Engineer: A tryptophan stands out at this site, on a strand of a nickel-type superoxide dismutase maturation protease from a Chloroflexota bacterium. The binder is a nanobody, numbered sequentially along its chain.

The target sequence is: MPGRRWRFAAFPMRIHGSSMLPLLPEGALVLAVPVSARTVLRVGDVVAARRPDRPQVELIKRISEIRAPGTYYLLGDNPLESTDSRHFGVVTQEHMTARVRWRYWPFPPRALS

The starting nanobody is: QVQLQESGGGLVQAGGSLRLSCAASGTDFDEDAFGWYRQAPGKQREWVAGILPLGLAFYADFVKGRFTISRDNAKNTVFLQMNSLKPEDTAVYYCNRISASSGGGGDPWGKGTQVTVSS

Backbone model:
């Protein structure tokens, strides 16, 4: 059953930092879709989220665990260079801004989850 | 279970053109990204081109503008238009969904379609 075309424009993001190495190096270009209260997120998804203790800081991490409905434990793929849920605890759905779906640079393209 | 079926290969002289098709089933096609890959005898399979949802397309450097990937969401089909073919393009061509794995797609590989370019 084909779905409708995307209701939200997918949008590009540039990756900063090294917390998602090796898949997302500094300067990598990714395509993301917005997250709403009704978006289903799963373990393995890569998300953009506001840090709960510093909401002006947005970070990109992988969902490693769902601790309760709408409550996520986030880790960077590169644990030695990542500030993540080991430091600030779980992140709730209201802090999620986007699901990062594909890296389109560097080539070749990769799905993130 | 996702199924991918390649077709459209054949024998063509250098400078010629072929159009490959990849029929997909068992997937939410509109939401998926697809790639073309090729494998020549004695070589590892290599990525040729990819297409994301909404039609954003990417190509390996060796393509140099000769190939075009496209998709028809109404037919759940991905295409590879190959122009200005060279003997070096001789390979079995496969399609698959783009995955997180660098070794290839996230689904079982199909049989592929043979492209043979004579000099």
């Amino acid at each position: 059953m084909p779905g409708r075309r995307w209701r939200f424009a997918a949008f590009p993001m540039r990756i900063h930092g090294s917390s998602m190495l090796p898949l997302l190096p500094e300067g990598a270009l990714v395509l993301a879709v917005p997250v709403s209260a009704r978006t289903v997120l799963r373990v393995g998804d890569v998300v953009a989220a506001r840090r709960p203790d510093r909401p002006q800081v947005e970070l990109i991490k992988r969902i490693s665990e769902i601790r309760a409905p709408g409550t996520y434990y986030l880790l960077g793929d590169n644990p030695l260079e990542s500030t993540d849920s080991r430091h600030f605890g779980v992140v709730t759905q209201e802090h999620m801004t986007a699901r990062v779906r594909w890296r389109y640079w560097p080539f070749p393209p990769r799905a993130l989850s | 279970q996702v199924q991918l079926q390649e077709s459209g290969g054949g024998l063509v002289q250098a400078g010629g053109s072929l159009r490959l098709s990849c029929a997909a089933s068992g997937t939410d096609f509109d939401e998926d990204a697809f790639g073309w890959y090729r494998q020549a005898p004695g070589k590892q399979r290599e990525w040729v081109a990819g297409i994301l949802p909404l039609g954003l397309a990417f190509y390996a450097d060796f393509v140099k503008g000769r190939f075009t990937i496209s998709r028809d969401n109404a037919k759940n089909t991905v295409f590879l238009q190959m122009n200005s073919l060279k003997p070096e393009d001789t390979a079995v061509y496969y399609c698959n969904r783009i995955s997180a794995s660098s070794g290839g797609g996230g689904d079982p590989w199909g049989k592929g379609t043979q492209v043979t370019v004579s000099s």

How do they fit together?

Analyst: All the structures and the effects of every edit are inferred by computation, not measured. That tryptophan, the target's Trp102, meets the binder's Ala33, Leu52 and Pro53. Nearby, the target's loop of Phe107, Pro108 and Pro109 lies against framework Trp47, while CDR3 runs alongside the target's Arg110 and Ala111. Each mutant is compared with the reference, the best design so far.

Engineer: What does Leu52Met do in CDR2?

Analyst: It is predicted to impair binding. Leu52 nestles among the target's Leu31, Trp102 and Tyr104, whereas the mutant cannot be placed reliably. Methionine is also hydrophobic, so leucine's compact, branched shape may be what suits this spot.

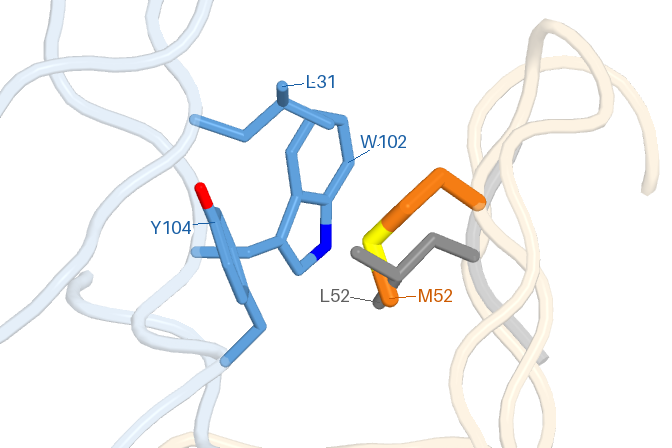
Leu52Met, with the old side chain in gray, the new one in orange, and the target's Leu31, Trp102 and Tyr104 in blue. These views use one predicted model apiece and draw its polar contacts as dashes; a bond that most other predictions lack is treated as absent in the text.

Engineer: And Ser99Asn, in CDR3?

Analyst: Predicted affinity falls sharply. Ser99 makes a backbone-to-backbone hydrogen bond with the target's Ala111, and with asparagine no dependable arrangement emerges. A larger side chain may crowd the close approach of the two chains.

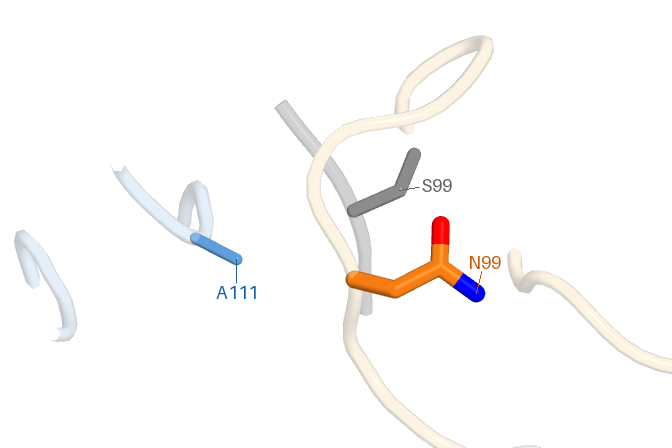
Ser99Asn beside the target's Ala111.

Engineer: How does Ala100Leu fare next door?

Analyst: It is computed to be highly unfavorable. Ala100 only grazes the target's Arg110, Ala111 and Ser113, and the mutant's position is uncertain. Such light contact need not mean there is room for leucine.

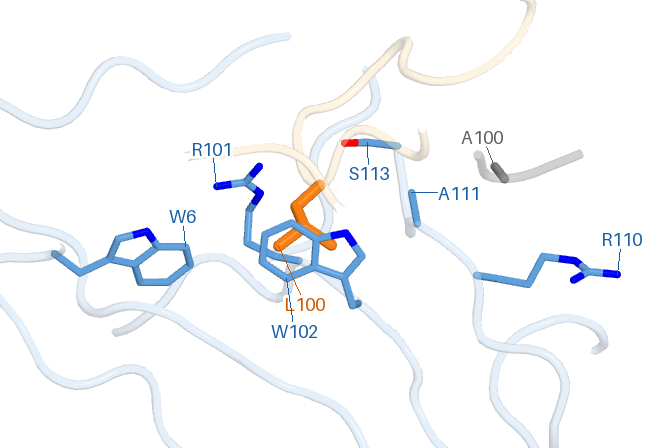
Ala100Leu laid onto the earlier pose, near the target's Trp102, Arg110, Ala111 and Ser113.

Engineer: Back in CDR2, what about Pro53Val?

Analyst: That is predicted to be severely damaging. Pro53 rests against the target's Trp6 and Trp102, while the valine mutant finds no convincing fit. Proline both restrains the backbone and offers a ring to aromatic faces, and valine probably replaces neither role.

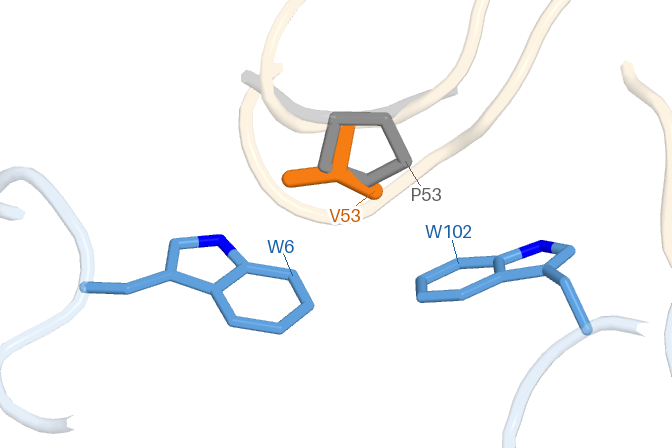
Pro53Val laid onto the earlier pose, with the target's Trp6 and Trp102.

Engineer: What happens with Asp28Asn in CDR1?

Analyst: It is predicted to be tolerated, with essentially no change. Neither residue keeps a lasting contact with the target, so this charge seems to matter little. The starting design remains the reference.

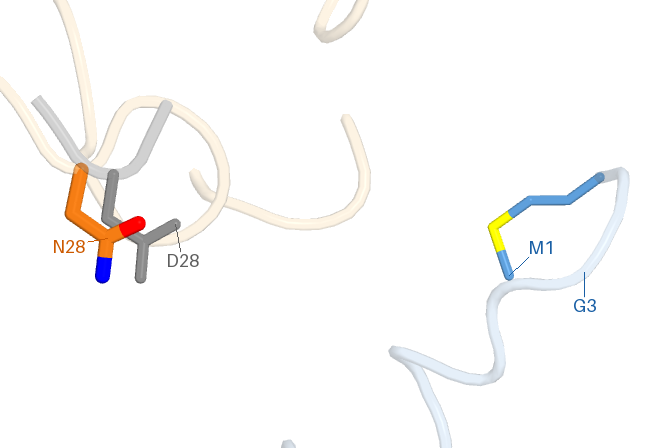
Asp28Asn with the target's Met1 and Gly3.

Engineer: What comes of Ser99Gly?

Analyst: This edit is predicted to improve binding, and it carries forward. The backbone bond to the target's Ala111 fades to a light touch, while the binder's Leu54 gains contact with the target's Arg7. The local contacts don't explain the gain, though glycine may let CDR3 settle more comfortably.

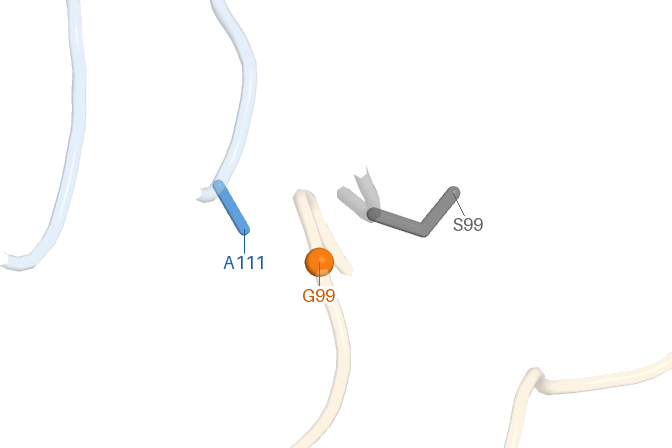
Ser99Gly next to the target's Ala111.

Engineer: And Phe58Thr, in CDR2?

Analyst: Predicted affinity falls steeply. Phe58 lies against the target's Tyr104 and Phe107, and without it the complex is poorly defined. Small, polar threonine presumably cannot cover those aromatic rings.

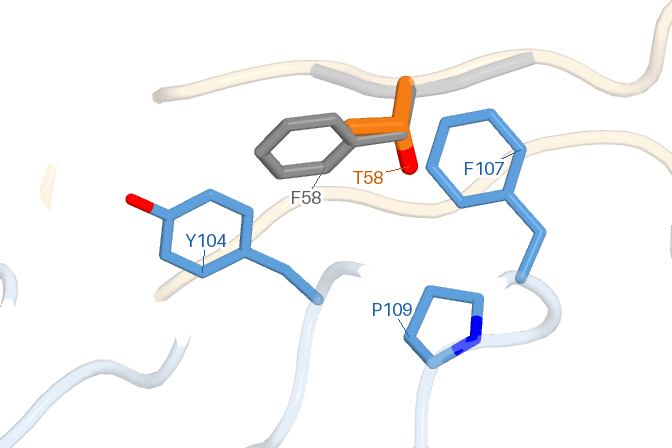
Phe58Thr laid onto the earlier pose, facing the target's Tyr104, Phe107 and Pro109.

Engineer: What does Ala100Pro do?

Analyst: It is computed to be favorable, and joins Gly99 in the reference. Alanine only brushes the target's Ala111 and Ser113, whereas proline sits firmly against Ala111 and its backbone hydrogen-bonds to Arg110. The ring may hold the loop in a shape that suits this strand.

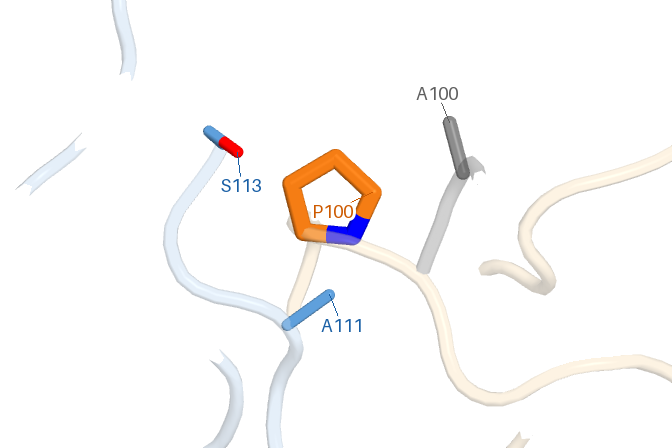
Ala100Pro near the target's Ala111 and Ser113, with the old binder laid onto the new pose.

Engineer: How about Pro100Val?

Analyst: The prediction is strongly unfavorable. Proline's contacts with the target's Arg110 and Ala111 give way to an uncertain placement. Since leucine also does badly here, compactness and backbone shape seem to count for more than hydrophobicity.

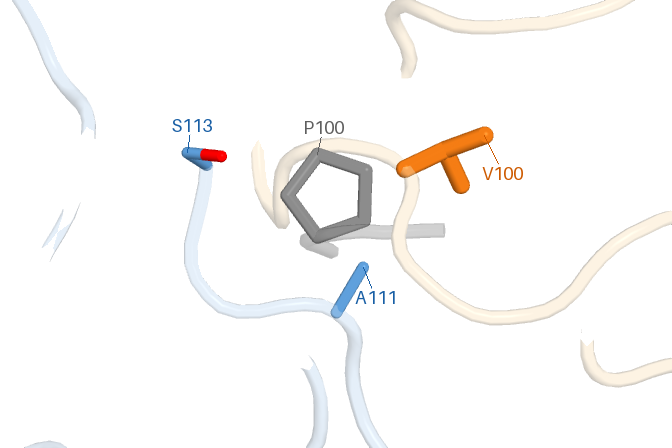
Pro100Val laid onto the earlier pose, by the target's Ala111 and Ser113.

Engineer: What is the effect of Pro53Ala?

Analyst: It is predicted to impair binding greatly. In the reference, Pro53 leans on the target's Trp102, but the alanine mutant has no trustworthy placement. Alanine is smaller than proline, so excess bulk is unlikely to be the whole problem at this position.

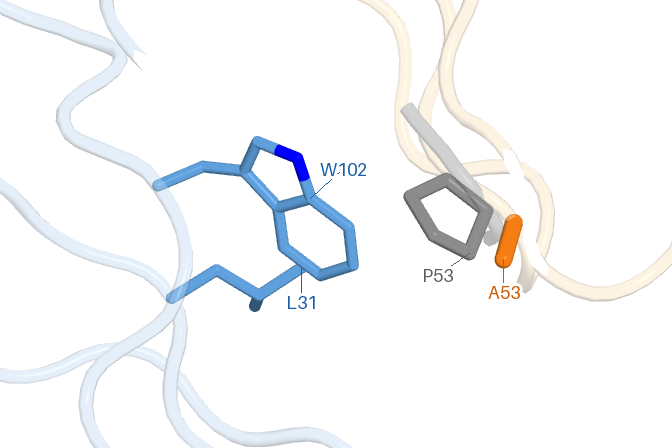
Pro53Ala with the target's Leu31 and Trp102.

Engineer: And Glu31Trp in CDR1?

Analyst: That is predicted to be very damaging. The binder's Glu31 skims the target's Arg101 and Trp102, while tryptophan lies against the target's Phe8 instead. Losing a negative charge near arginine, or adding so much bulk, may outweigh the new aromatic contact.

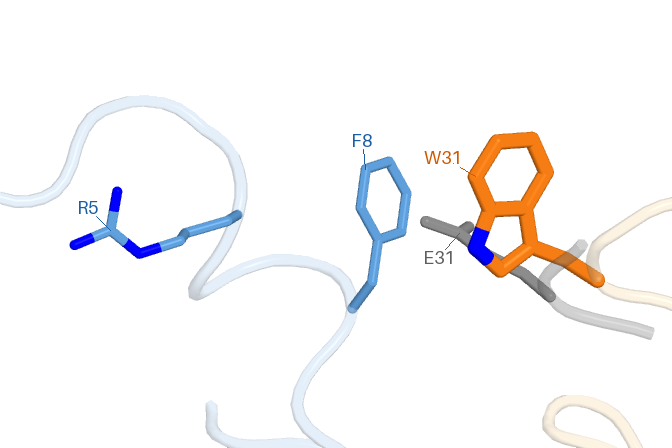
Glu31Trp with the target's Arg5 and Phe8.

Engineer: What about Ser101Gly in CDR3?

Analyst: Predicted affinity rises, so the reference takes on Gly101. Serine and glycine alike only graze the target's Arg110, but the binder's Ile98 now reaches the target's Trp102. Extra freedom beside Pro100 may help the loop seat itself.

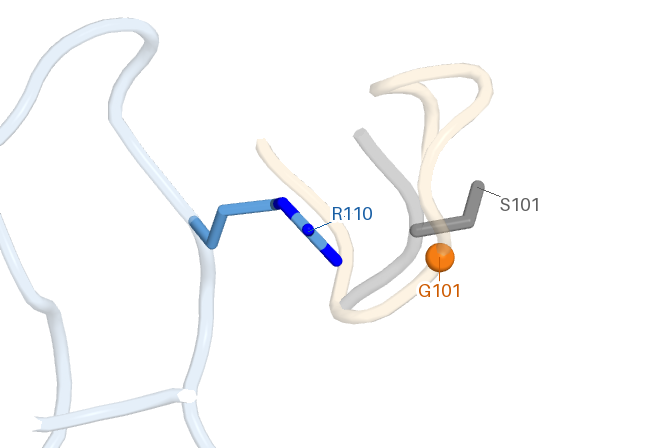
Ser101Gly near the target's Arg110.

Engineer: How does Leu52Met fare on this reference?

Analyst: It is computed to be unfavorable here too. Methionine keeps leucine's contacts with the target's Leu31 and Trp102 but loses Tyr104. That supports the idea that a branched side chain fills this space better.

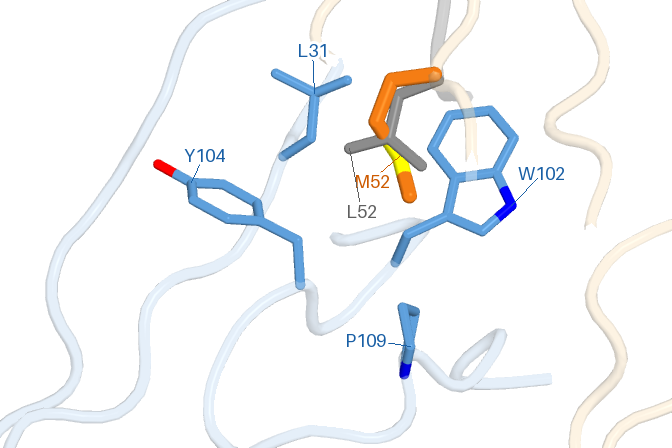
Leu52Met among the target's Leu31, Trp102, Tyr104 and Pro109.

Engineer: And its neighbor, with Pro53Leu?

Analyst: Predicted affinity falls. Pro53 now contacts the target's Phe8 and Trp102, and leucine retains only Trp102. The binder's Glu31 gains a backbone hydrogen bond to the target's Arg101, apparently too little to compensate.

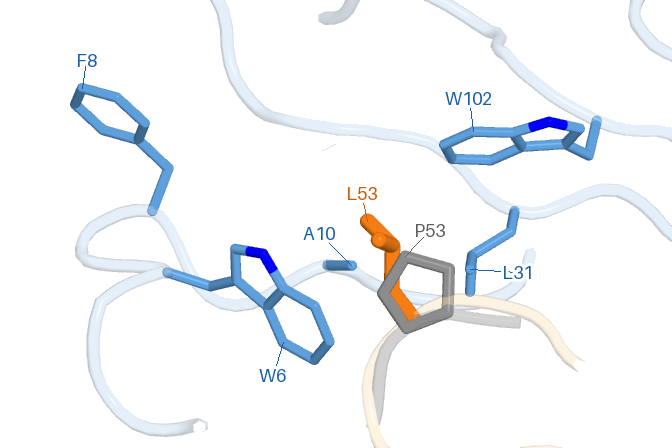
Pro53Leu with the target's Phe8, Leu31 and Trp102.

Engineer: What does Tyr59Glu do, at the end of CDR2?

Analyst: It is predicted to be advantageous, and it is kept. Both residues make only glancing contact with the target's Phe107, so the contacts don't account for the improvement.

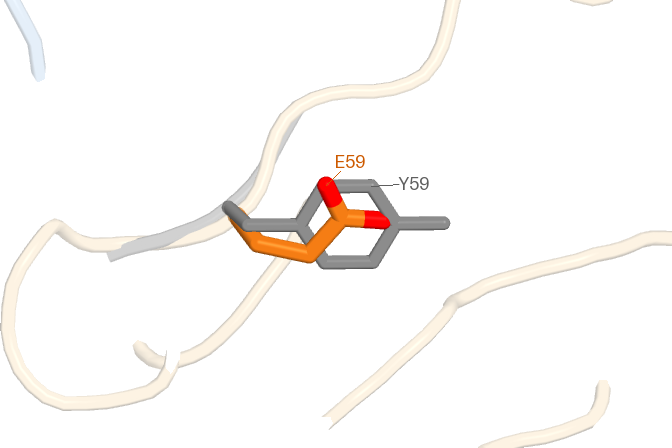
Tyr59Glu, with no target residue close enough to be drawn.

Engineer: What if Glu59Thr follows?

Analyst: It is computed to be about neutral, and Glu59 stays. Threonine has the same faint contact with the target's Phe107. The earlier gain may therefore owe more to removing tyrosine than to adding a charge.

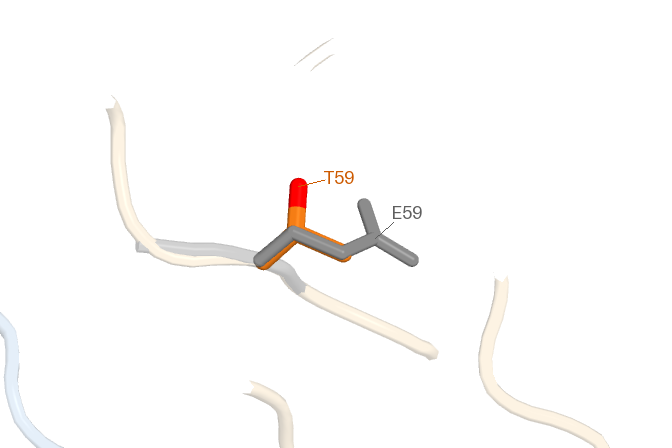
Glu59Thr, with no target residue near enough to appear.

Engineer: How does Phe58Val turn out?

Analyst: It is predicted to impair binding. Valine keeps the target's Phe107 and contacts Pro109 but gives up Tyr104, and the binder's Ile98 loses the target's Trp102. Like threonine, valine is probably too short to span the aromatic pair.

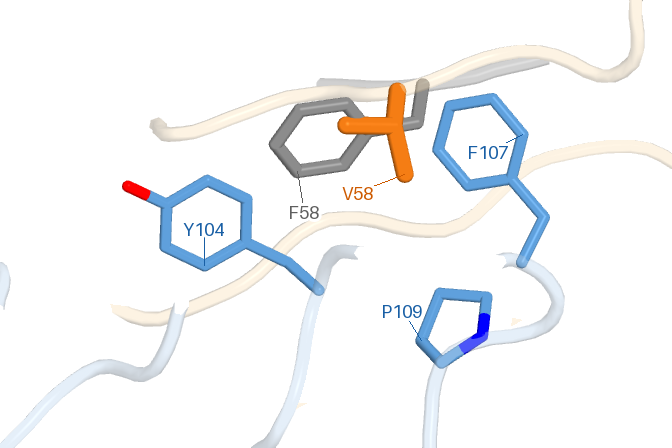
Phe58Val facing the target's Tyr104, Phe107 and Pro109.

Engineer: And Pro53Leu with Glu59 in place?

Analyst: Again it is computed to be unfavorable. Leucine holds on to the target's Trp102 but trades Phe8 for Leu31. The binder's Leu56 also reaches Leu31, and its Glu31 makes a backbone hydrogen bond to the target's Arg101. Added contacts seemingly do not replace proline's shape.

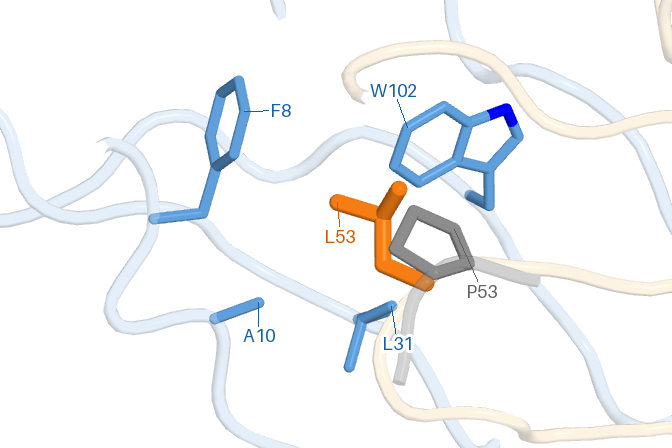
Pro53Leu amid the target's Phe8, Ala10, Leu31 and Trp102.

Engineer: What about Ile98Arg in CDR3?

Analyst: That is predicted to be severely damaging. Ile98 fits against the target's Trp102, Pro109 and Arg110, while the mutant has no well-defined fit. Arginine would bring a long, positive side chain into a largely nonpolar spot beside another arginine, a likely mismatch.

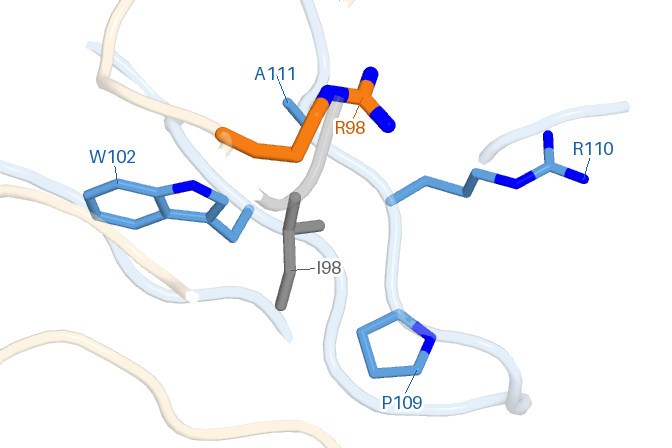
Ile98Arg laid onto the earlier pose, with the target's Trp102, Pro109, Arg110 and Ala111.

Engineer: Which design is best overall?

Analyst: The one carrying Tyr59Glu, Ser99Gly, Ala100Pro and Ser101Gly. Its predicted binding is far better than the start's, and its interface is modelled with confidence.

Its sequence is: QVQLQESGGGLVQAGGSLRLSCAASGTDFDEDAFGWYRQAPGKQREWVAGILPLGLAFEADFVKGRFTISRDNAKNTVFLQMNSLKPEDTAVYYCNRIGPGSGGGGDPWGKGTQVTVSS

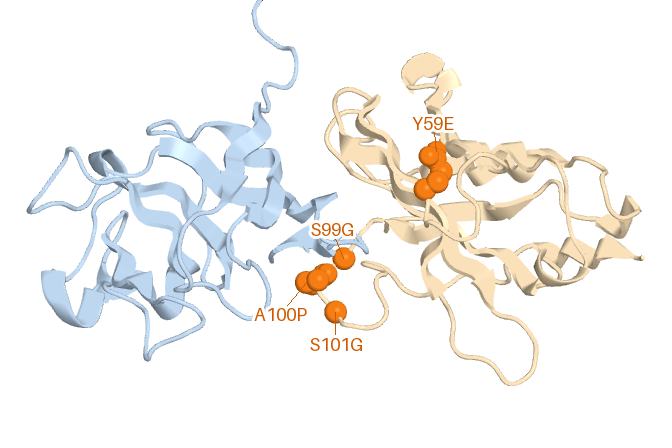
The whole final complex, with the target in pale blue, the binder in pale orange, and the side chains that differ from the start as orange spheres.

Engineer: So what does this target want from a binder?

Analyst: The predictions favor close hydrophobic cover for the target's Trp102, supplied by the binder's Ala33, Leu52, Pro53 and Ile98. They prefer branched leucine at 52, which also reaches the target's Leu31 and Tyr104, and proline at 53, which also meets Phe8. At 58 they favor an aromatic ring spanning the target's Tyr104 and Phe107. The binder's Trp47 covers the target's Phe107 to Pro109, though no mutant tests it.

In CDR3 they favor Gly99, Pro100 and Gly101, probably for the backbone shape these allow. In the final model, Gly99 restores the backbone hydrogen bond with the target's Ala111, Pro100 rests against Ala111 and Ser113, and the binder's Ser102 makes a backbone hydrogen bond to the target's Arg110. At the edge, binder position 28 accepts aspartate or asparagine, and 59 accepts glutamate or threonine.

The predictions argue against replacing either proline, shrinking Phe58, or putting methionine at 52, tryptophan at 31, arginine at 98, asparagine at 99, or a branched side chain at 100.